The target is an archaeal 60S ribosome subunit biogenesis protein NIP7 pre-PUA domain-containing protein.

Target sequence: MMEGRFLNAKEKKPIYSALENQFGVLQKFDSALWMNAKKRVYLVNNDIAEFPIGQIRVDSFGLYIGEFLDPAFRPSVEGSQFISHLATKNILDLTEEQVRLYFQGDAFQIDQSLRGLFLLRSGDDIIGCAAAKDGMLINFHPKTRRIQHFHD

Starting binder sequence: QLSLYEQLKKGGFKNVKKEFLKLPKEEQKKLVKEAFKEMAEAVKKGEISMSDPEVHNIFQQVQFLGFLASQ

This is the structural model for those sequences.
């Protein structure tokens, strides 16, 4: 069992600061946040207490949304999809060619002015997160993850 | 009418989400709560299992919609 705890207001503050700085998220989550020893952060819906399954492991039932590596928040695919509904900046629409390059793990050129972490969008789908640095969009994961839970 | 669970079980999360988001927030919250209750009852009766990847996937989809409804 991976150890972790629900975050209080003081512990949530640096996560909210990261989300604001990176994606312009100003709205605080109305859901609980849980973080494990590896700094993985989960959203927990208040209504899952309805489940009768004895001990509830949060890392089995919570929605994994990303890793907090102070001062940065690195969203998961699912976290990117959730955050994009609240984000006001740093959502980048990719061309079909760029989507292919991204899934291949390849970096590609982008506008030199873009800097920081970006939520990547293909049509209506958020496919992940990447870093923009020195005119390149760099996949900060070795391999691109498929968006299996949230597309048709 | 089909419950949120049954809609998601039929597939097409993108379409289910699109129609869900058109509803008022209070109706969204009601549907999510009802879906969790339906799933919990089915698990308790042994009709479905959280160890089934399809069931777990639907659970996560309901949870995601619940987070959107609460924002």
């Amino acid at each position: 069992m991976m150890e972790g705890r629900f975050l209080n207001a003081k512990e949530k503050k640096p996560i909210y600061s990261a989300l604001e700085n990176q994606f312009g998220v100003l709205q605080k989550f109305d859901s609980a946040l849980w973080m494990n020893a590896k700094k993985r952060v989960y959203l927990v819906n208040n209504d899952i207490a309805e489940f009768p399954i004895g001990q509830i492991r949060v890392d089995s039932f919570g929605l994994y949304i990303g890793e907090f590596l102070d001062p940065a928040f690195r969203p998961s695919v699912e976290g990117s999809q959730f955050i994009s509904h609240l984000a006001t900046k740093n959502i980048l629409d990719l061309t079909e060619e760029q989507v292919r390059l991204y899934f291949q793990g390849d970096a590609f050129q982008i506008d030199q002015s873009l800097r920081g972490l970006f939520l990547l969008r293909s049509g209506d789908d958020i496919i992940g997160c990447a870093a923009a640095k020195d005119g390149m969009l760099i996949n900060f994961h070795p391999k691109t993850r498929r968006i299996q839970h949230f597309h048709d | 009418q089909l419950s949120l669970y049954e809609q998601l079980k039929k597939g097409g999360f993108k379409n289910v989400k699109k129609e869900f988001l058109k509803l008022p927030k209070e109706e969204q919250k009601k549907l999510v709560k009802e879906a969790f209750k339906e799933m919990a009852e089915a698990v308790k009766k042994g009709e479905i299992s959280m160890s089934d990847p399809e069931v777990h996937n639907i659970f996560q989809q309901v949870q995601f919609l619940g987070f959107l409804a609460s924002q």

All structures and binding outcomes here are computed, with none measured in the lab.

## Mutant 1

Gln63→Met replaces a side chain on binder helix 4 that hydrogen-bonds to the backbone of target Asn45 and Phe61. For binding, is this an upgrade or a downgrade?

Prediction: A downgrade. The mutant cannot be placed reliably on the target. Methionine cannot replace those hydrogen bonds, which probably help anchor the starting design.

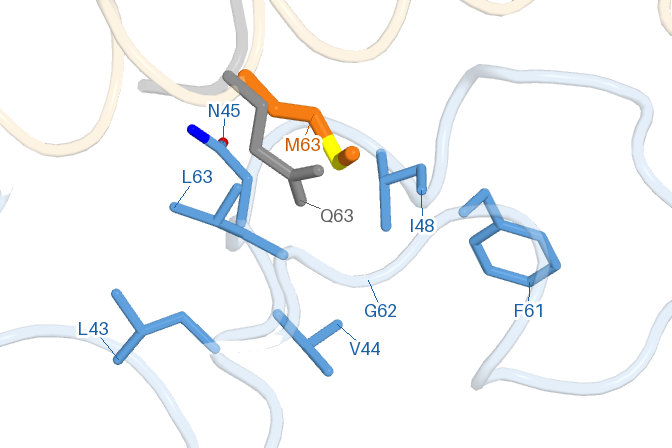
Gln63→Met near target Asn45, Ile48 and Phe61, with the old side chain gray, the new one orange and target residues blue. These views use one predicted model apiece and draw its polar contacts as dashes; the text goes by what most predictions agree on, which may be fewer bonds.

## Mutant 2

Leu68→Ala shortens a helix 4 residue resting against target Phe82 and His85. Is binding diminished?

Prediction: Yes, diminished. No dependable binding position emerges, perhaps because alanine is too small to cover those rings.

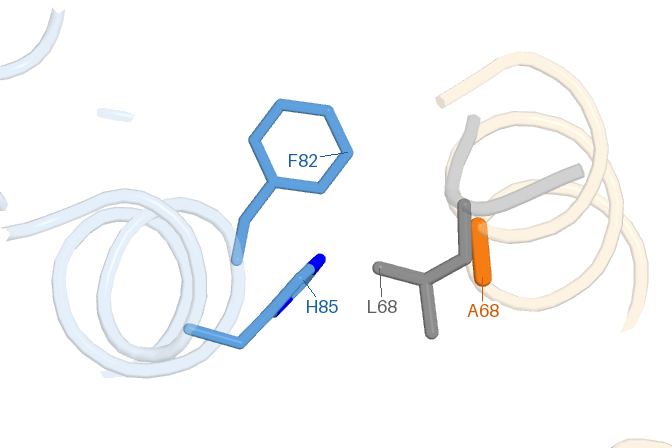
Leu68→Ala beside target Phe82 and His85.

## Mutant 3

Phe64→Ala removes a helix 4 ring that touches target Gln81, Phe82 and Phe150. How would this change the interaction?

Prediction: It would weaken it. The binder's placement becomes uncertain, probably because a methyl group buries far less nonpolar surface.

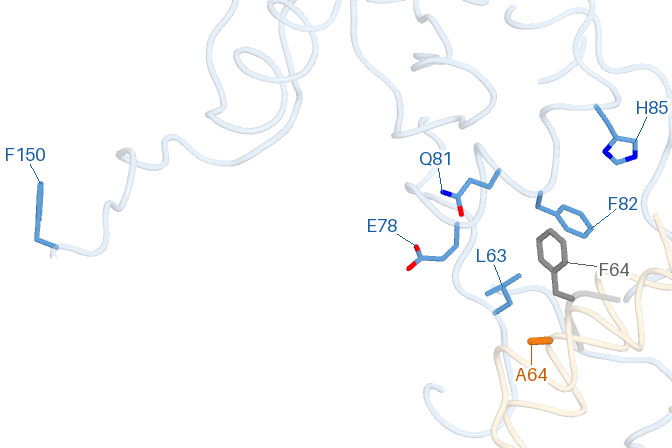
Phe64→Ala near target Gln81, Phe82 and Phe150.

## Mutant 4

Gln63→Asp swaps the amide bonded to the target backbone at Asn45 and Phe61 for an acid. Is this an upgrade or a downgrade?

Prediction: A large downgrade, with no trustworthy complex, so the starting design remains the best so far. Aspartate is shorter, cannot donate hydrogen bonds, and would probably bury a charge among nonpolar groups.

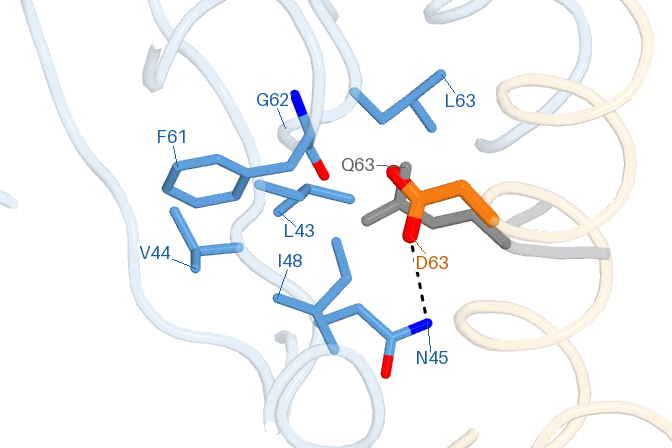
Gln63→Asp near target Asn45, Ile48 and Phe61.

## Mutant 5

Phe36→Trp/Phe67→Ile/Ser70→Glu alters helices 3 and 4. Phe36 touches target Asn45, Asp47, Ile48 and Phe51; Phe67 meets target Ser31, Leu43, Val44, Asn45, Leu63 and Phe82; Ser70 only grazes target Asp30 and Ser31. Is binding diminished?

Prediction: No; it is enhanced, and all three changes carry forward. Trp36 keeps its neighbors and hydrogen-bonds to target Asn45, while Ile67 retains the nonpolar contacts. Glu70 hydrogen-bonds to target Ser31, Asn45 and Asn46, despite the like charge of nearby Asp47. These bonds may outweigh those that binder His56 and Gln60 lose, but no single change can take the credit.

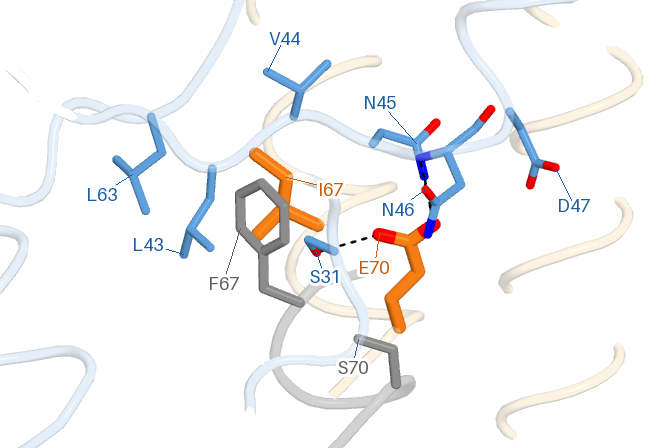
Phe67→Ile/Ser70→Glu near target Ser31, Leu43, Asn45, Asn46 and Leu63.

## Mutant 6

Lys37→Glu reverses the charge of a helix 3 residue lying against target Glu50. How would this change the interaction?

Prediction: It would weaken it. Two negative side chains now sit close together and probably repel.

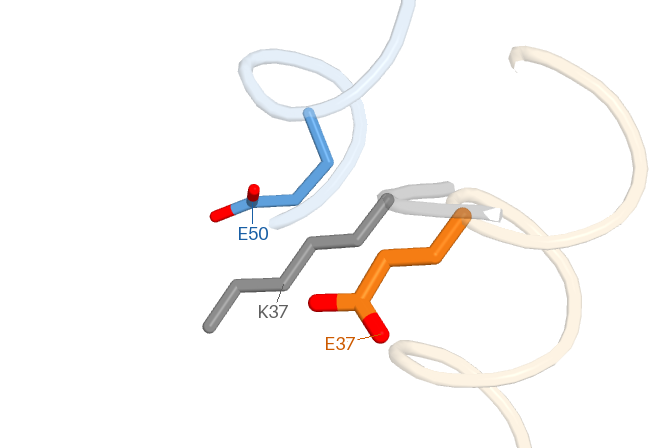
Lys37→Glu beside target Glu50.

## Mutant 7

Gln63→Met is now made in the best design so far, where the glutamine touches target Val44, Asn45 and Gly62 and hydrogen-bonds to the Asn45 backbone. Is it an upgrade or a downgrade?

Prediction: A large upgrade, and it is kept. Met63 holds the same neighbors and also reaches target Ile48. With Trp36 and Glu70 now bonding to target Asn45, nonpolar contact here may be worth more than another hydrogen bond. A change can fare quite differently in new surroundings.

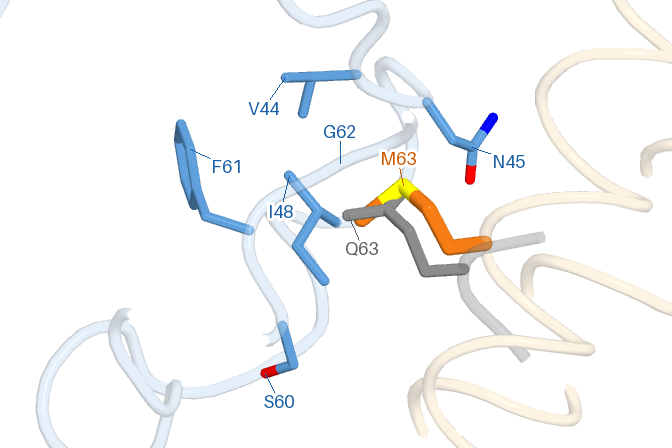
Gln63→Met near target Val44, Asn45, Ile48 and Gly62.

## Mutant 8

Glu70→Gln neutralizes the binder residue that hydrogen-bonds to target Ser31, Asn45 and Asn46, close to acidic Asp47. Is binding diminished?

Prediction: Yes, greatly. Gln70 bonds only to target Ser31 and Asn45, and binder Lys33 and Lys37 lose touch with target Glu50. A carboxylate's stronger hydrogen bonds probably matter more than its repulsion from Asp47.

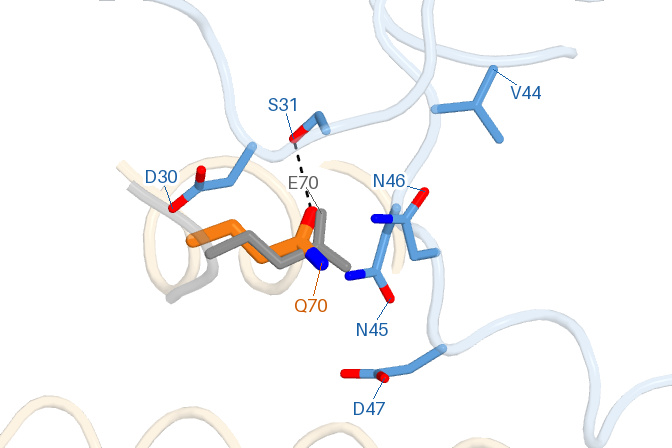
Glu70→Gln near target Ser31, Asn45, Asn46 and Asp47.

## Mutant 9

His56→Phe replaces a helix 4 ring that contacts target Arg57, Asp59 and Ser60. How would this change the interaction?

Prediction: It would strengthen it, making this the best design so far. Phe56 lies against target Ile56 and Ser60. Binder Met50 also reaches Ile56, and binder Phe59 gains target Phe61, suggesting a more continuous hydrophobic patch.

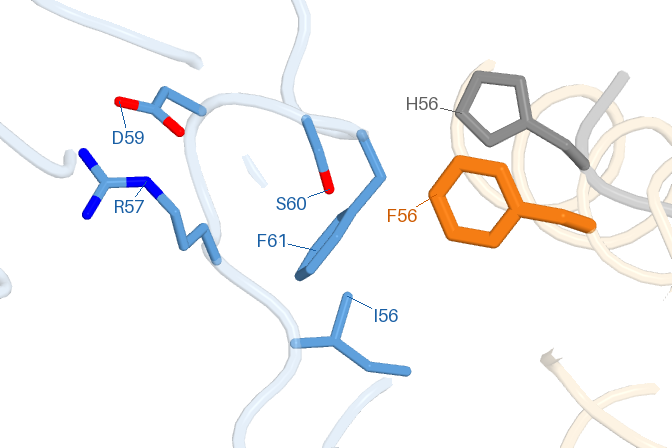
His56→Phe near target Ile56, Arg57, Asp59 and Ser60.

## Mutant 10

Phe59→His alters a helix 4 residue nestled against target Ile48, Phe51 and Phe61. Is this an upgrade or a downgrade?

Prediction: A large downgrade. The binder shifts, His59 finds no lasting partner, and binder Met39 loses target Phe51. A smaller, polar ring seems ill suited to this oily cluster.

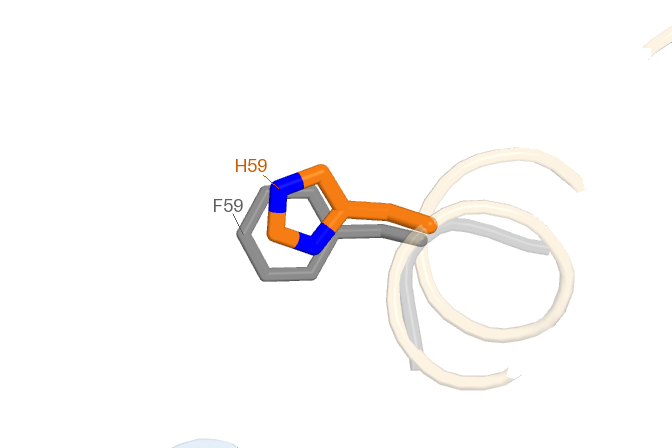
Phe59→His, with the old binder laid onto the new pose and no target residue near enough to draw.

## Mutant 11

Glu70→Gln returns, now alongside binder Phe56, with the glutamate still bonded to target Ser31, Asn45 and Asn46. Is binding diminished?

Prediction: Yes, diminished. Gln70 keeps all three partners, though not the bond to the Asn46 backbone, and binder Lys29 gains a salt bridge to target Asp30. Binder Lys33 and Lys37 again leave target Glu50. With so much bonding preserved, the glutamate's charge itself may matter.

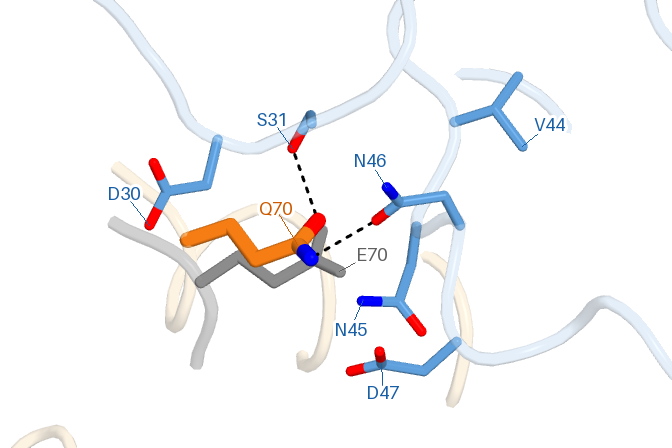
Glu70→Gln near target Asp30, Ser31, Asn45 and Asn46.

## Mutant 12

Ile67→Asp puts an acid where the binder meets target Leu43, Val44, Asn45, Leu63 and Phe82. How would this change the interaction?

Prediction: It would weaken it sharply. No convincing complex forms, probably because a charge is costly to bury in this largely nonpolar pocket.

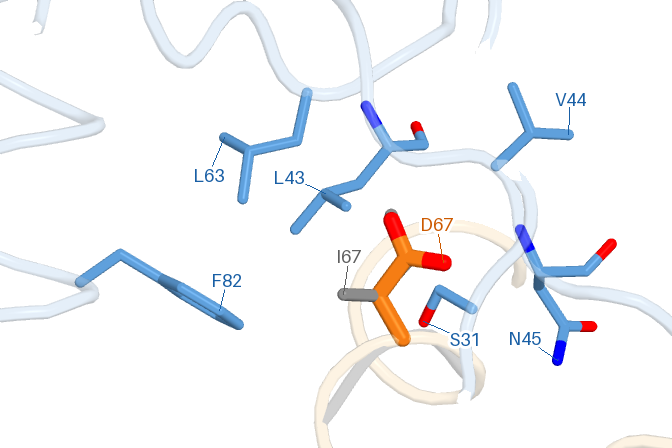
Ile67→Asp, laid onto the earlier design's pose, near target Leu43, Val44, Leu63 and Phe82.

## Mutant 13

Gln60→Lys/Ile67→Phe/Glu70→Phe alters three helix 4 residues. Gln60 bonds to the backbone of target Ser60 and touches target Phe61, Ile67 occupies the pocket by target Leu43, and Glu70 bonds to target Ser31, Asn45 and Asn46. Is this an upgrade or a downgrade?

Prediction: A large downgrade, leaving the binder's position unresolved. The starting design accommodates Phe67, so losing Glu70's bonds is a likelier cause, though the effects cannot be separated.

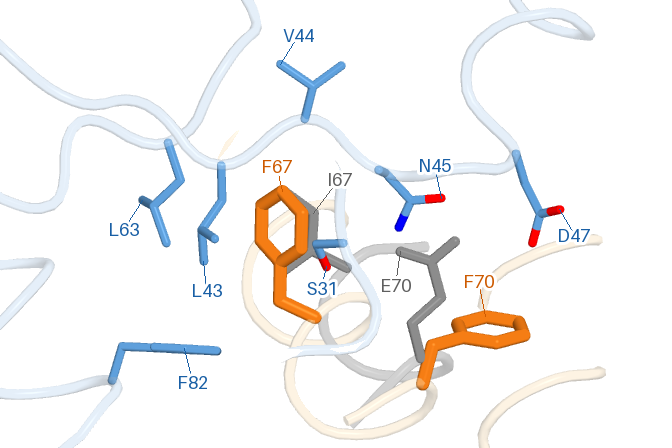
Ile67→Phe/Glu70→Phe near target Ser31, Leu43, Asn45 and Phe82.

## Mutant 14

In Phe56→Tyr/Gln60→Val/Phe64→Ile, the outgoing Phe56 touches target Ile56 and Ser60, Gln60 engages target Ser60 and Phe61, and Phe64 now rests on target Leu63. Is binding diminished?

Prediction: Yes, diminished. Tyr56 hydrogen-bonds to target Ser60 but leaves Ile56, Val60 keeps only target Phe61, and Ile64 has no consistent contact. Any of these losses could contribute.

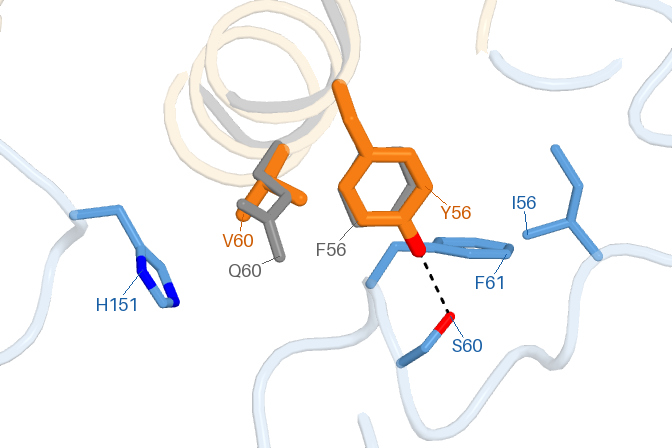
Phe56→Tyr/Gln60→Val near target Ile56, Ser60 and Phe61.

## Mutant 15

Ile67→Trp enlarges the binder residue enclosed by target Leu43, Val44, Asn45, Leu63 and Phe82. How would this change the interaction?

Prediction: It would weaken it greatly. The mutant has no reliable docking position, and the double ring is probably too bulky for the pocket.

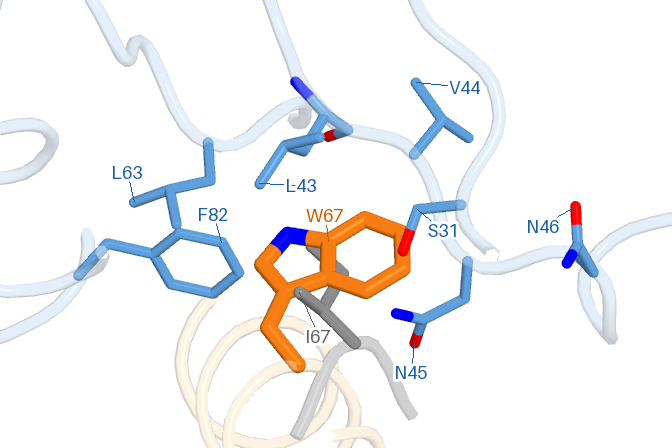
Ile67→Trp near target Leu43, Val44, Leu63 and Phe82.

## Mutant 16

Trp36→Phe/Ile67→Met/Glu70→Ser restores two starting residues and puts a flexible chain in the pocket by target Leu43. The outgoing Trp36 and Glu70 both hydrogen-bond to target Asn45. Is this an upgrade or a downgrade?

Prediction: A large downgrade, with no clear bound arrangement. As in mutant 1, Met63 is paired with Phe36 and Ser70, which suggests that it needs polar anchors nearby. Met67 may also contribute.

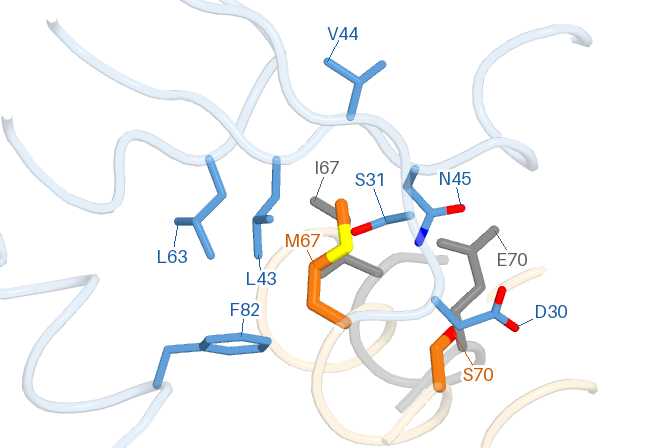
Ile67→Met/Glu70→Ser near target Ser31, Leu43, Asn45 and Leu63.

## Mutant 17

Met39→Glu alters a helix 3 residue leaning on target Phe51. Is binding diminished?

Prediction: Yes, greatly. Glu39 still touches that ring, but binder Phe56 loses target Ile56 and binder Phe59 loses target Phe61. The charge probably unsettles the surrounding hydrophobic cluster.

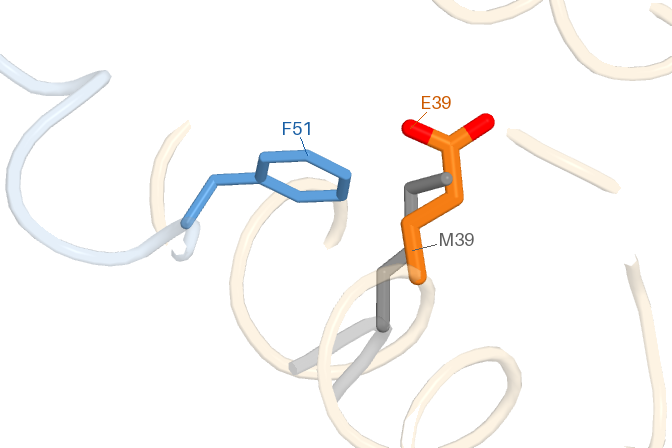
Met39→Glu beside target Phe51.

## Mutant 18

Glu70→Tyr puts a ring in place of the binder carboxylate bonded to target Ser31, Asn45 and Asn46. How would this change the interaction?

Prediction: It would weaken it. Tyr70 touches target Asp30 and hydrogen-bonds to target Asp47, which seems a poor exchange for the glutamate's network.

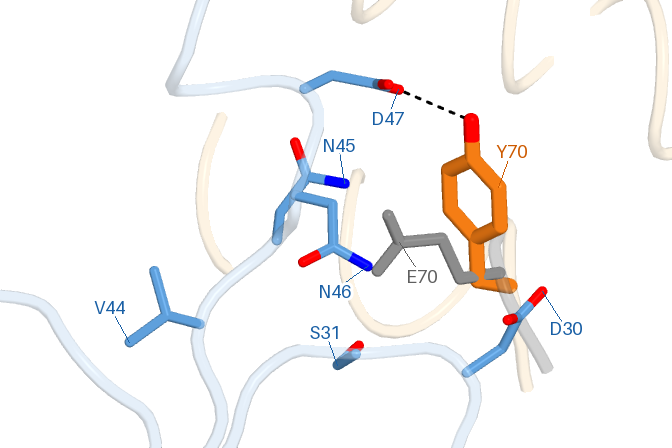
Glu70→Tyr near target Asp30, Ser31, Asn45, Asn46 and Asp47.

## What the predictions favor

The best design overall is mutant 9, carrying Phe36→Trp/His56→Phe/Gln63→Met/Phe67→Ile/Ser70→Glu. Its modelled interface is confident, and its predicted binding is far better than the starting design's.

Final binder sequence: QLSLYEQLKKGGFKNVKKEFLKLPKEEQKKLVKEAWKEMAEAVKKGEISMSDPEVFNIFQQVMFLGILAEQ

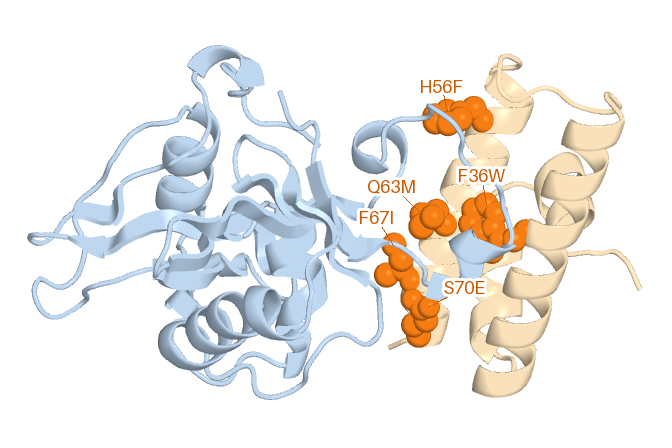
The final complex, with the target pale blue, the binder pale orange and side chains that differ from the start as orange spheres.

The predictions favor a nonpolar face on binder helices 3 and 4. Trp36, Met39, Phe56, Phe59 and Met63 together cover target Ile48, Phe51, Ile56 and Phe61, while a moderately sized Ile67 fits the pocket by target Leu43, Leu63 and Phe82. Binder positions 64 and 68 prefer more bulk than alanine, at least in the starting design.

Polar anchors complete the interface: binder Glu70 bonds to target Ser31, Asn45 and Asn46, and binder Trp36 to Asn45. Methionine at 63 is favored only in designs with these anchors. Lysine at binder position 37 suits target Glu50.

On the binder, the predictions argue against acids at 37, 39, 63 and 67, histidine at 59, tryptophan at 67, and glutamine or tyrosine in place of Glu70.